# Reshaping a nanobody against a DUF2089 protein

The target, a DUF2089 domain-containing protein from Lactobacillales: MDWFVNLEREDQEFVKQLVIASGSLKQLAKIYQVSYPTVRMRLNTIIQKINFIEDNGANTFETKVMKLVIDEKLSLEVAKQIITDFREEQHE

The starting binder, a nanobody: QVQLQESGGGLVQPGGSLRLSCAASGSLSSFLSVGWYRQPPGKQREWVATIEVVGNTRYADSVKGRFAISRDNAKNTVYLQMNDLKPEDTAVYYCNARSFTGDSWGQGTQVTVSS

The two are predicted to dock like this:
């Protein structure tokens, strides 16, 4: 449950609509009047968020940093350095 | 709630150019697509152009080759470059952003093409 309640409302709505569409990304693309690659990209993003939440906890600093990367507000390289530095502080 | 603000409208002579801007209060990567619609005087709103988050674009037949949609993700802004403007392009132009939870609309910007 922690993974779902810690997704943003947009991602929660995607999950619901995918279930209603019986897992069909093609049907979902038709409903939202967008291309299949657009819906595929959003699914892949949500999968990454779910995996990260389950691996690292829902409201951790690391999860919040990675949400900025997924939203294209921070580069992955910088985010990795920030997370690495944070983890090193926690061990001291 | 994301807010959309159009700008760049105005009065222009036939054959002229304008660039419309649609500034979003949040990240453009949060939407499935952003598009432009227009409502000519006394007519229903009609679709003009769309850019999807993956970058592909689509245009109404009436504007193909004259209009170009683009975006700048760093500025959270979508543009509509309008070239070779004609009197029939006169309308209020609206920005629309589509997401899984629904659509957001701007307030509109007036474009008038007249001598």
């Amino acid at each position: 449950m922690d993974w779902f309640v810690n997704l943003e409302r947009e991602d929660q709505e995607f999950v619901k609509q995918l279930v209603i569409a019986s897992g069909s990304l093609k049907q979902l693309a038709k409903i939202y009047q967008v291309s299949y690659p657009t819906v595929r990209m959003r699914l892949n993003t949500i999968i990454q968020k779910i995996n990260f939440i389950e691996d690292n906890g829902a409201n951790t600093f690391e999860t919040k940093v990675m949400k900025l990367v997924i939203d294209e507000k921070l580069s992955l390289e910088v985010a990795k350095q920030i997370i690495t530095d944070f983890r090193e502080e926690q061990h001291e | 709630q994301v807010q959309l603000q159009e700008s760049g409208g105005g009065l222009v002579q036939p054959g002229g150019s304008l660039r419309l801007s649609c500034a979003a209060s949040g990240s453009l990567s949060s939407f499935l697509s952003v598009g432009w619609y227009r409502q000519p005087p006394g007519k229903q709103r009609e679709w003009v152009a769309t850019i999807e988050v993956v970058g592909n674009t689509r245009y109404a037949d009436s504007v193909k080759g004259r209009f170009a949609i683009s975006r700048d993700n760093a500025k959270n802004t979508v543009y509509l470059q309008m070239n070779d403007l004609k009197p029939e392009d006169t309308a209020v132009y609206y920005c629309n952003a589509r997401s899984f939870t629904g659509d957001s609309w701007g307030q509109g910007t007036q474009v008038t093409v007249s001598s």

Residues are numbered sequentially along each chain, without an antibody scheme. The target site comprised helical residues Arg9, Glu10, Glu13, Phe14, Tyr32, Pro37, Thr38, Met41 and Arg42, and loop residues Gln33, Val34 and Ser35. The binder approached with its three variable loops, CDR1 to CDR3.

All structures and outcomes were computed rather than measured. Each round made one change to the working design, the best so far.

## Valine 54 to threonine

The binder's Val54, in CDR2, packed against target Pro37, Thr38 and Met41. Introducing threonine lowered predicted binding. It kept those contacts and added a hydrogen bond to Thr38, which suggested that a hydroxyl was a poor trade for a methyl on this largely nonpolar patch.

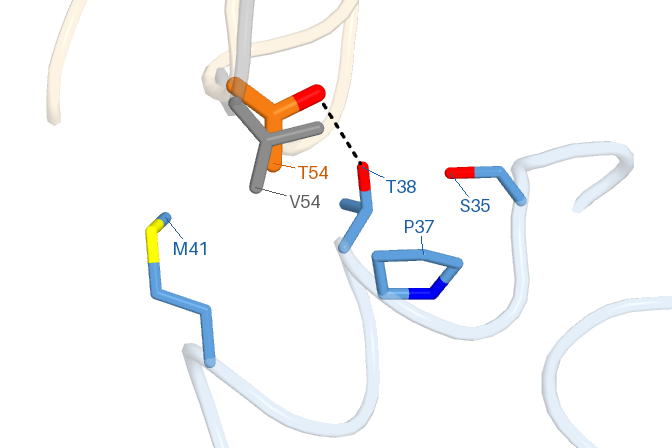
Valine 54 (gray) to threonine (orange), with target Ser35, Pro37, Thr38 and Met41 (blue). Each close-up shows one of several predicted models, with close polar atoms joined by dashes; some don't hold up in repeat predictions, and the text doesn't count them.

## Leucine 32 to tyrosine

In CDR1, the binder's Leu32 lay against target Tyr32 and Thr38. The tyrosine variant underperformed the working design in the prediction. It had no reliable pose, so crowding by the rigid ring was only a possible explanation.

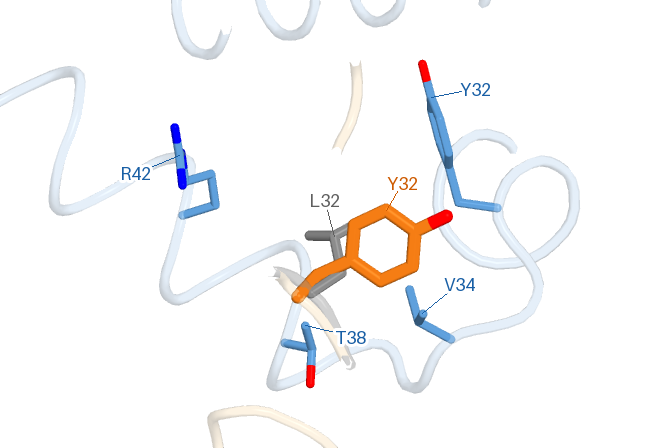
Leucine 32 to tyrosine, with target Tyr32, Val34, Thr38 and Arg42.

## Serine 29 to glycine

Ser29 of CDR1 hydrogen-bonded to the backbone of target Asp71. With glycine in place, the target was predicted to be engaged about as well as before. Gly29 only grazed target Arg42, so the lost bond had probably contributed little.

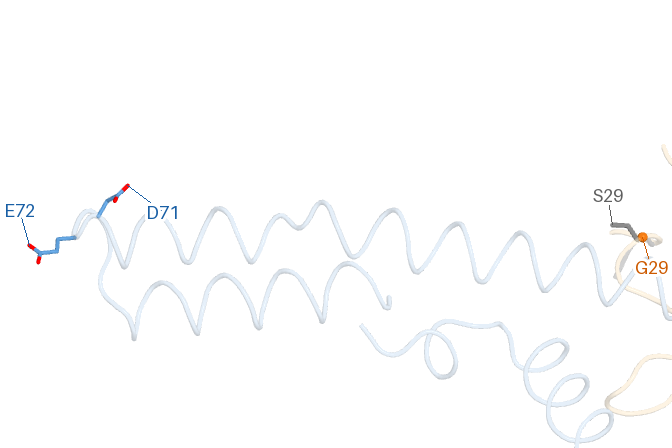
Serine 29 to glycine, with target Asp71 and Glu72.

## Serine 27 to asparagine

Ser27, also in CDR1, rested on target Lys73. Asparagine left the binder likely on par with the working design. It merely brushed target Asp71, Glu72 and Lys73, as might be expected at the rim of an interface.

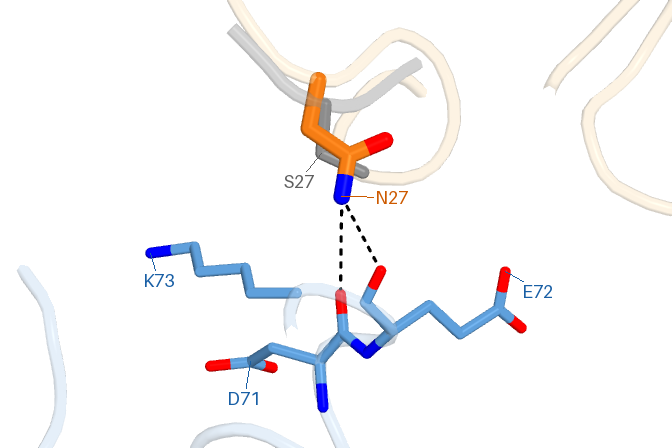
Serine 27 to asparagine, with target Asp71, Glu72 and Lys73.

## Valine 53 to proline

Val53 of CDR2 packed on target Thr38 and Met41. Following the change to proline, the target was expected to be bound about equally well. Pro53 kept both contacts, although binder Leu32 and Val54 lost touch with Thr38. Either compact, nonpolar residue apparently served.

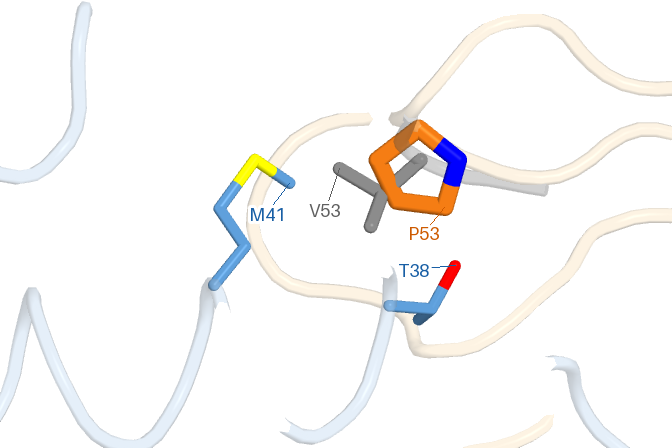
Valine 53 to proline, with target Thr38 and Met41.

## Arginine 58 to asparagine

Arg58 of CDR2 only just reached target Gln33. Introducing asparagine left predicted binding essentially intact. The shorter side chain made no consistent target contact, implying that little depended on this position.

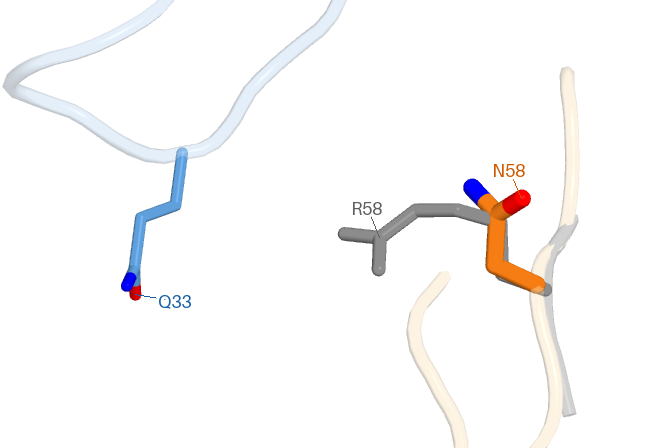
Arginine 58 to asparagine, with target Gln33.

## Serine 27 to isoleucine

The binder still had Ser27 against target Lys73. In the computed comparison, the isoleucine variant performed like the working design. Ile27 also packed on Lys73. With polar and nonpolar replacements both tolerated, the position seemed permissive.

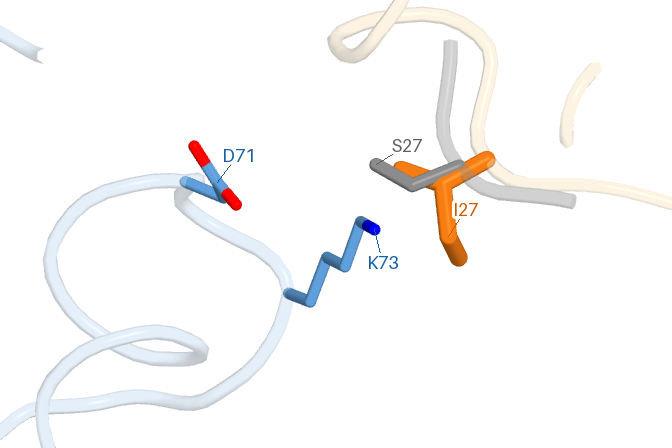
Serine 27 to isoleucine, with target Asp71 and Lys73.

## Serine 99 to lysine

Ser99, in CDR3, hydrogen-bonded to target Glu10. With lysine in place, the modelled binder engaged the target better, and it became the working design. Lys99 packed on Glu10 and binder Arg98 gained packing on target Tyr32, while Ser29 lost its bond to target Asp71. A positive charge near Glu10 and Glu13 plausibly helped, although no salt bridge appeared.

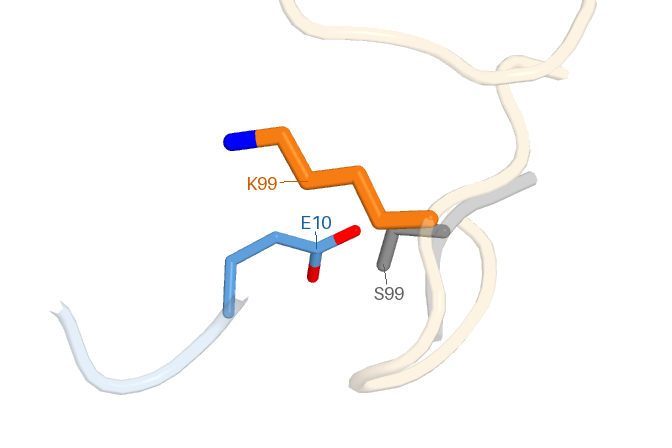
Serine 99 to lysine, with target Glu10.

## Phenylalanine 100 to proline

Phe100 of CDR3 packed on target Glu10, Glu13, Phe14, Leu28, Tyr32 and Arg42, and its backbone hydrogen-bonded to Glu10 and Tyr32. Proline gave a binder likely tighter than the working design, and was carried forward with Lys99.

Pro100 retained only the packing on Glu10, Glu13 and Phe14, so the contacts did not explain the gain. Proline restricts the backbone, and may have held the loop in a shape suited to the site.

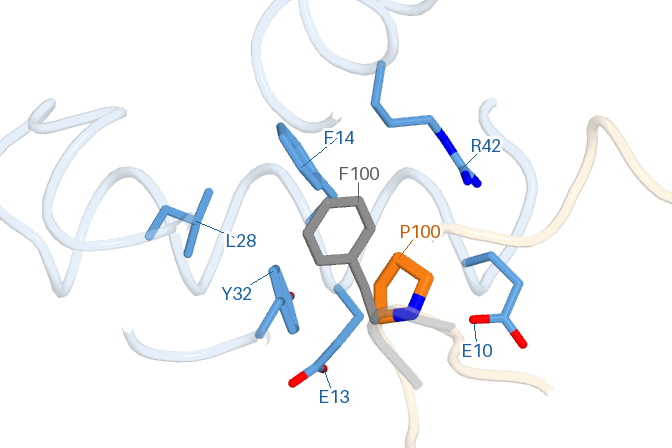
Phenylalanine 100 to proline, with target Glu10, Glu13, Phe14, Leu28, Tyr32 and Arg42.

## Valine 54 to phenylalanine

The binder's Val54 still sat on target Pro37, Thr38 and Met41. Following the change to phenylalanine, the target was predicted to be bound far worse. Phe54 lost Pro37, and binder Leu32 and Val53 lost Thr38, though Arg98 gained packing on target Gln33. The ring was probably too bulky to let its neighbors sit close.

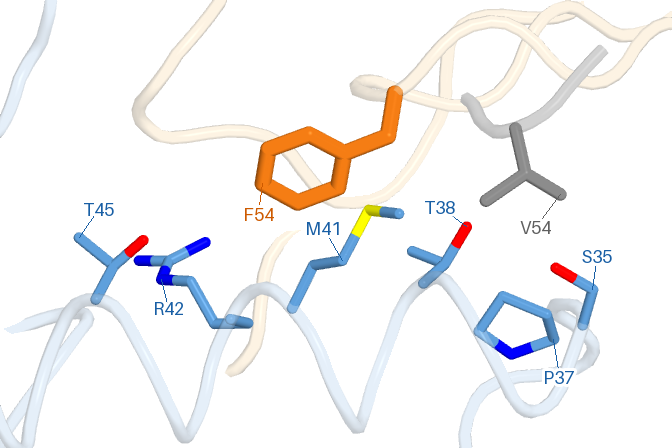
Valine 54 to phenylalanine, with target Ser35, Pro37, Thr38, Met41, Arg42 and Thr45.

## Arginine 98 to tyrosine

Arg98 of CDR3 hydrogen-bonded to target Gln33 and the backbone of target Tyr32. Introducing tyrosine sharply lowered predicted binding. The variant could not be placed with confidence, but tyrosine presumably could not replace arginine's flexible reach and multiple hydrogen-bond donors.

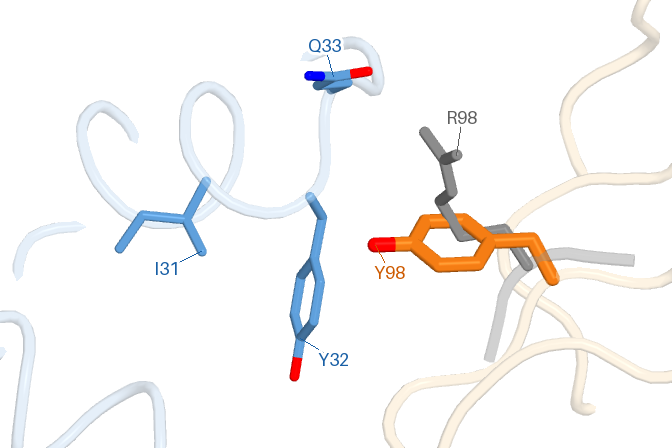
Arginine 98 to tyrosine, with target Ile31, Tyr32 and Gln33.

## Serine 33 to valine

Ser33 of CDR1 made glancing contact with target Val34. The valine variant was computed to underperform the working design. Yet Val33 packed on Val34, and binder Lys99 gained a salt bridge to target Glu10. These added contacts left the decline unexplained.

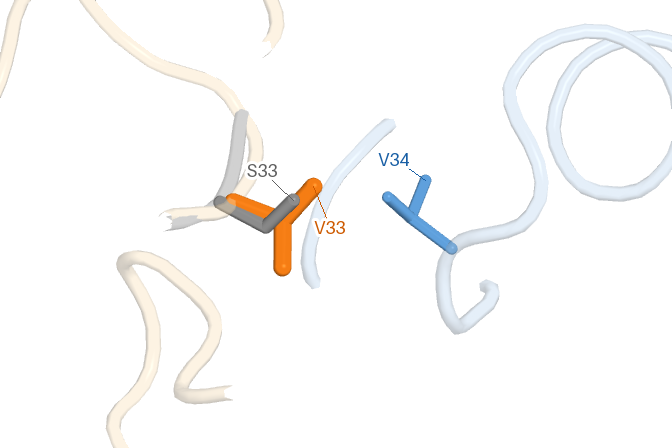
Serine 33 to valine, with target Val34 and the old binder laid onto the new pose.

## Proline 100 to leucine

The binder's Pro100 packed on target Glu10, Glu13 and Phe14. With leucine in place, predicted engagement was far worse. Leu100 kept that packing, reached target Tyr32 and made a backbone hydrogen bond to Glu10, while binder Ser30 lost its backbone bond to target Arg42. Like phenylalanine, leucine touched more than proline but fared worse, again suggesting that loop shape mattered.

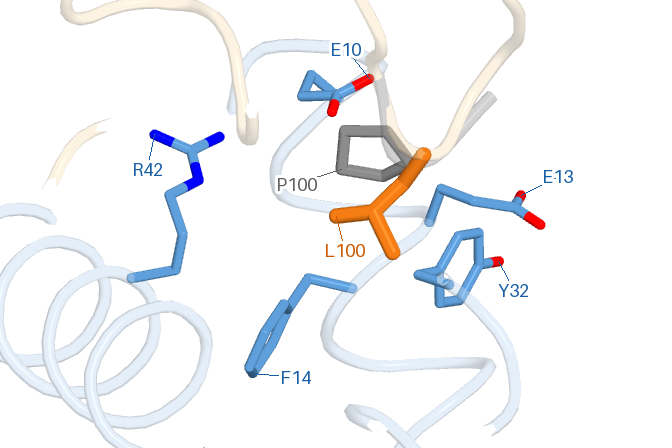
Proline 100 to leucine, with target Glu10, Glu13, Phe14, Tyr32 and Arg42.

## Glutamate 52 to valine

Glu52 of CDR2 packed on target Val34 and Ser35, and hydrogen-bonded to Thr38 and to both the backbone and side chain of Ser35. Valine made the binder likely much looser than the working design. No dependable pose emerged, but a nonpolar side chain could not have supplied those bonds.

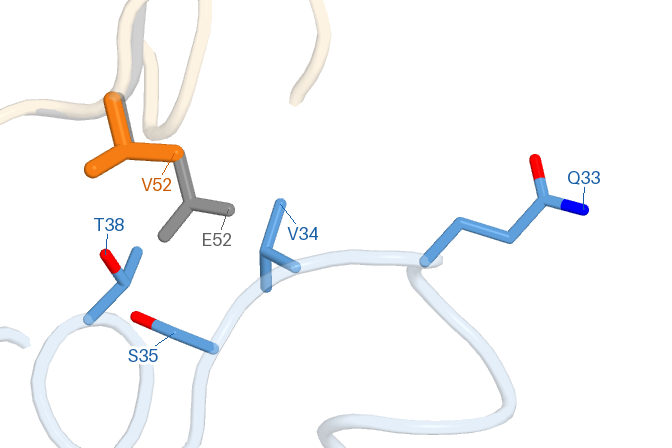
Glutamate 52 to valine, laid onto the earlier pose, with target Gln33, Val34, Ser35 and Thr38.

## Leucine 32 to methionine

The binder's Leu32 now touched target Tyr32, Thr38 and Arg42. Following the change to methionine, predicted binding was about the same, and leucine stayed.

Met32 kept Tyr32 and Thr38, while binder Val54 lost Thr38. Binder Ser27, Ser29 and Pro100 gained contacts with target Lys73, Asp71 and Tyr32, respectively. A flexible nonpolar chain seemed to fit where tyrosine had not.

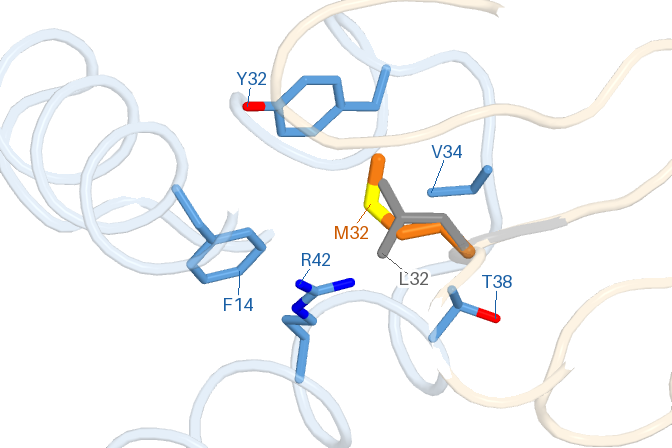
Leucine 32 to methionine, with target Phe14, Tyr32, Val34, Thr38 and Arg42, and the old binder laid onto the new pose.

## Glutamate 52 to threonine

The binder's Glu52 still held its hydrogen bonds to target Ser35 and Thr38. Introducing threonine greatly lowered predicted binding. As with valine, the pose was uncertain. A short polar side chain was apparently no substitute for glutamate's length and carboxylate.

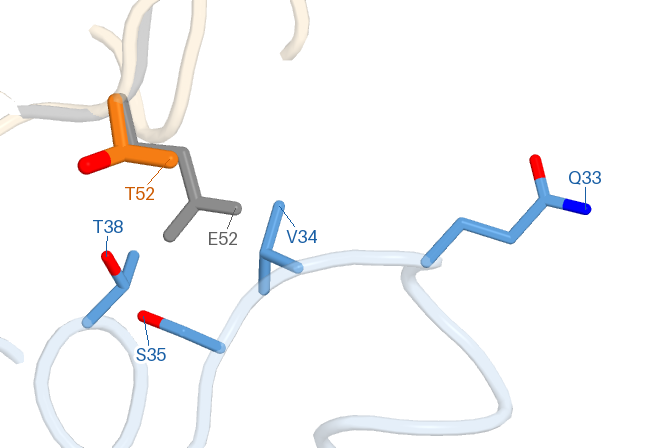
Glutamate 52 to threonine, laid onto the earlier pose, with target Gln33, Val34, Ser35 and Thr38.

## Valine 54 to aspartate

The binder's Val54 remained against target Pro37, Thr38 and Met41. The aspartate variant underperformed the working design in the prediction. Asp54 kept Pro37 and hydrogen-bonded to target Ser35, but left Thr38 and Met41. Binder Glu52 gained packing on Thr38, and binder Asn76 a bond to target Lys73. As with threonine, new polar bonds apparently could not replace valine's nonpolar fit.

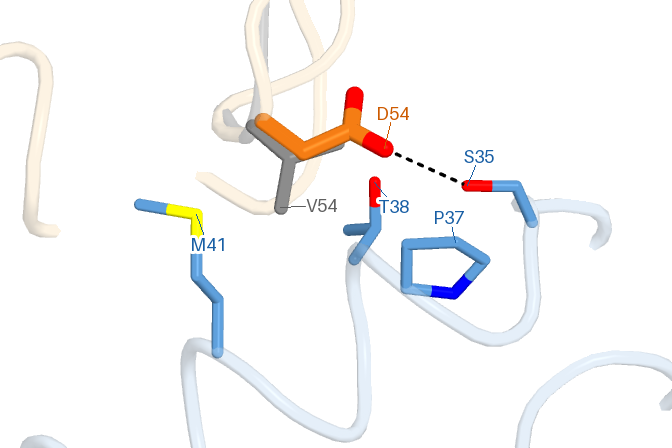
Valine 54 to aspartate, with target Ser35, Pro37, Thr38 and Met41.

## What the target wants from a binder

The best design carried two changes, serine 99 to lysine and phenylalanine 100 to proline. It was predicted to bind far better than the start, with moderate confidence in the modelled interface.

Its sequence: QVQLQESGGGLVQPGGSLRLSCAASGSLSSFLSVGWYRQPPGKQREWVATIEVVGNTRYADSVKGRFAISRDNAKNTVYLQMNDLKPEDTAVYYCNARKPTGDSWGQGTQVTVSS

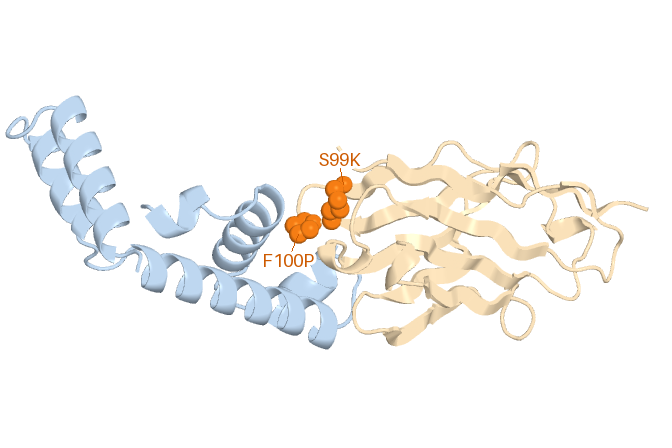
The final complex, with the target pale blue, the binder pale orange and the changed side chains as orange spheres.

The predictions favored binder Glu52 for hydrogen bonds to target Ser35 and Thr38, and binder Arg98 for bonds to target Tyr32 and Gln33. Near target Glu10, they favored the positively charged Lys99 followed by the rigid Pro100. The neighboring Thr101 also bonded to Glu10 but was never varied.

Around target Thr38, they favored modestly sized nonpolar side chains on the binder: leucine or methionine at 32, valine or proline at 53, and valine at 54. Binder positions 27, 29 and 58 tolerated the changes tried.

The predictions disfavored aromatic rings at binder positions 32, 54 and 98, short side chains at 52, polar ones at 54, valine at 33 and leucine at 100. Extra contacts alone were no guarantee of better predicted binding.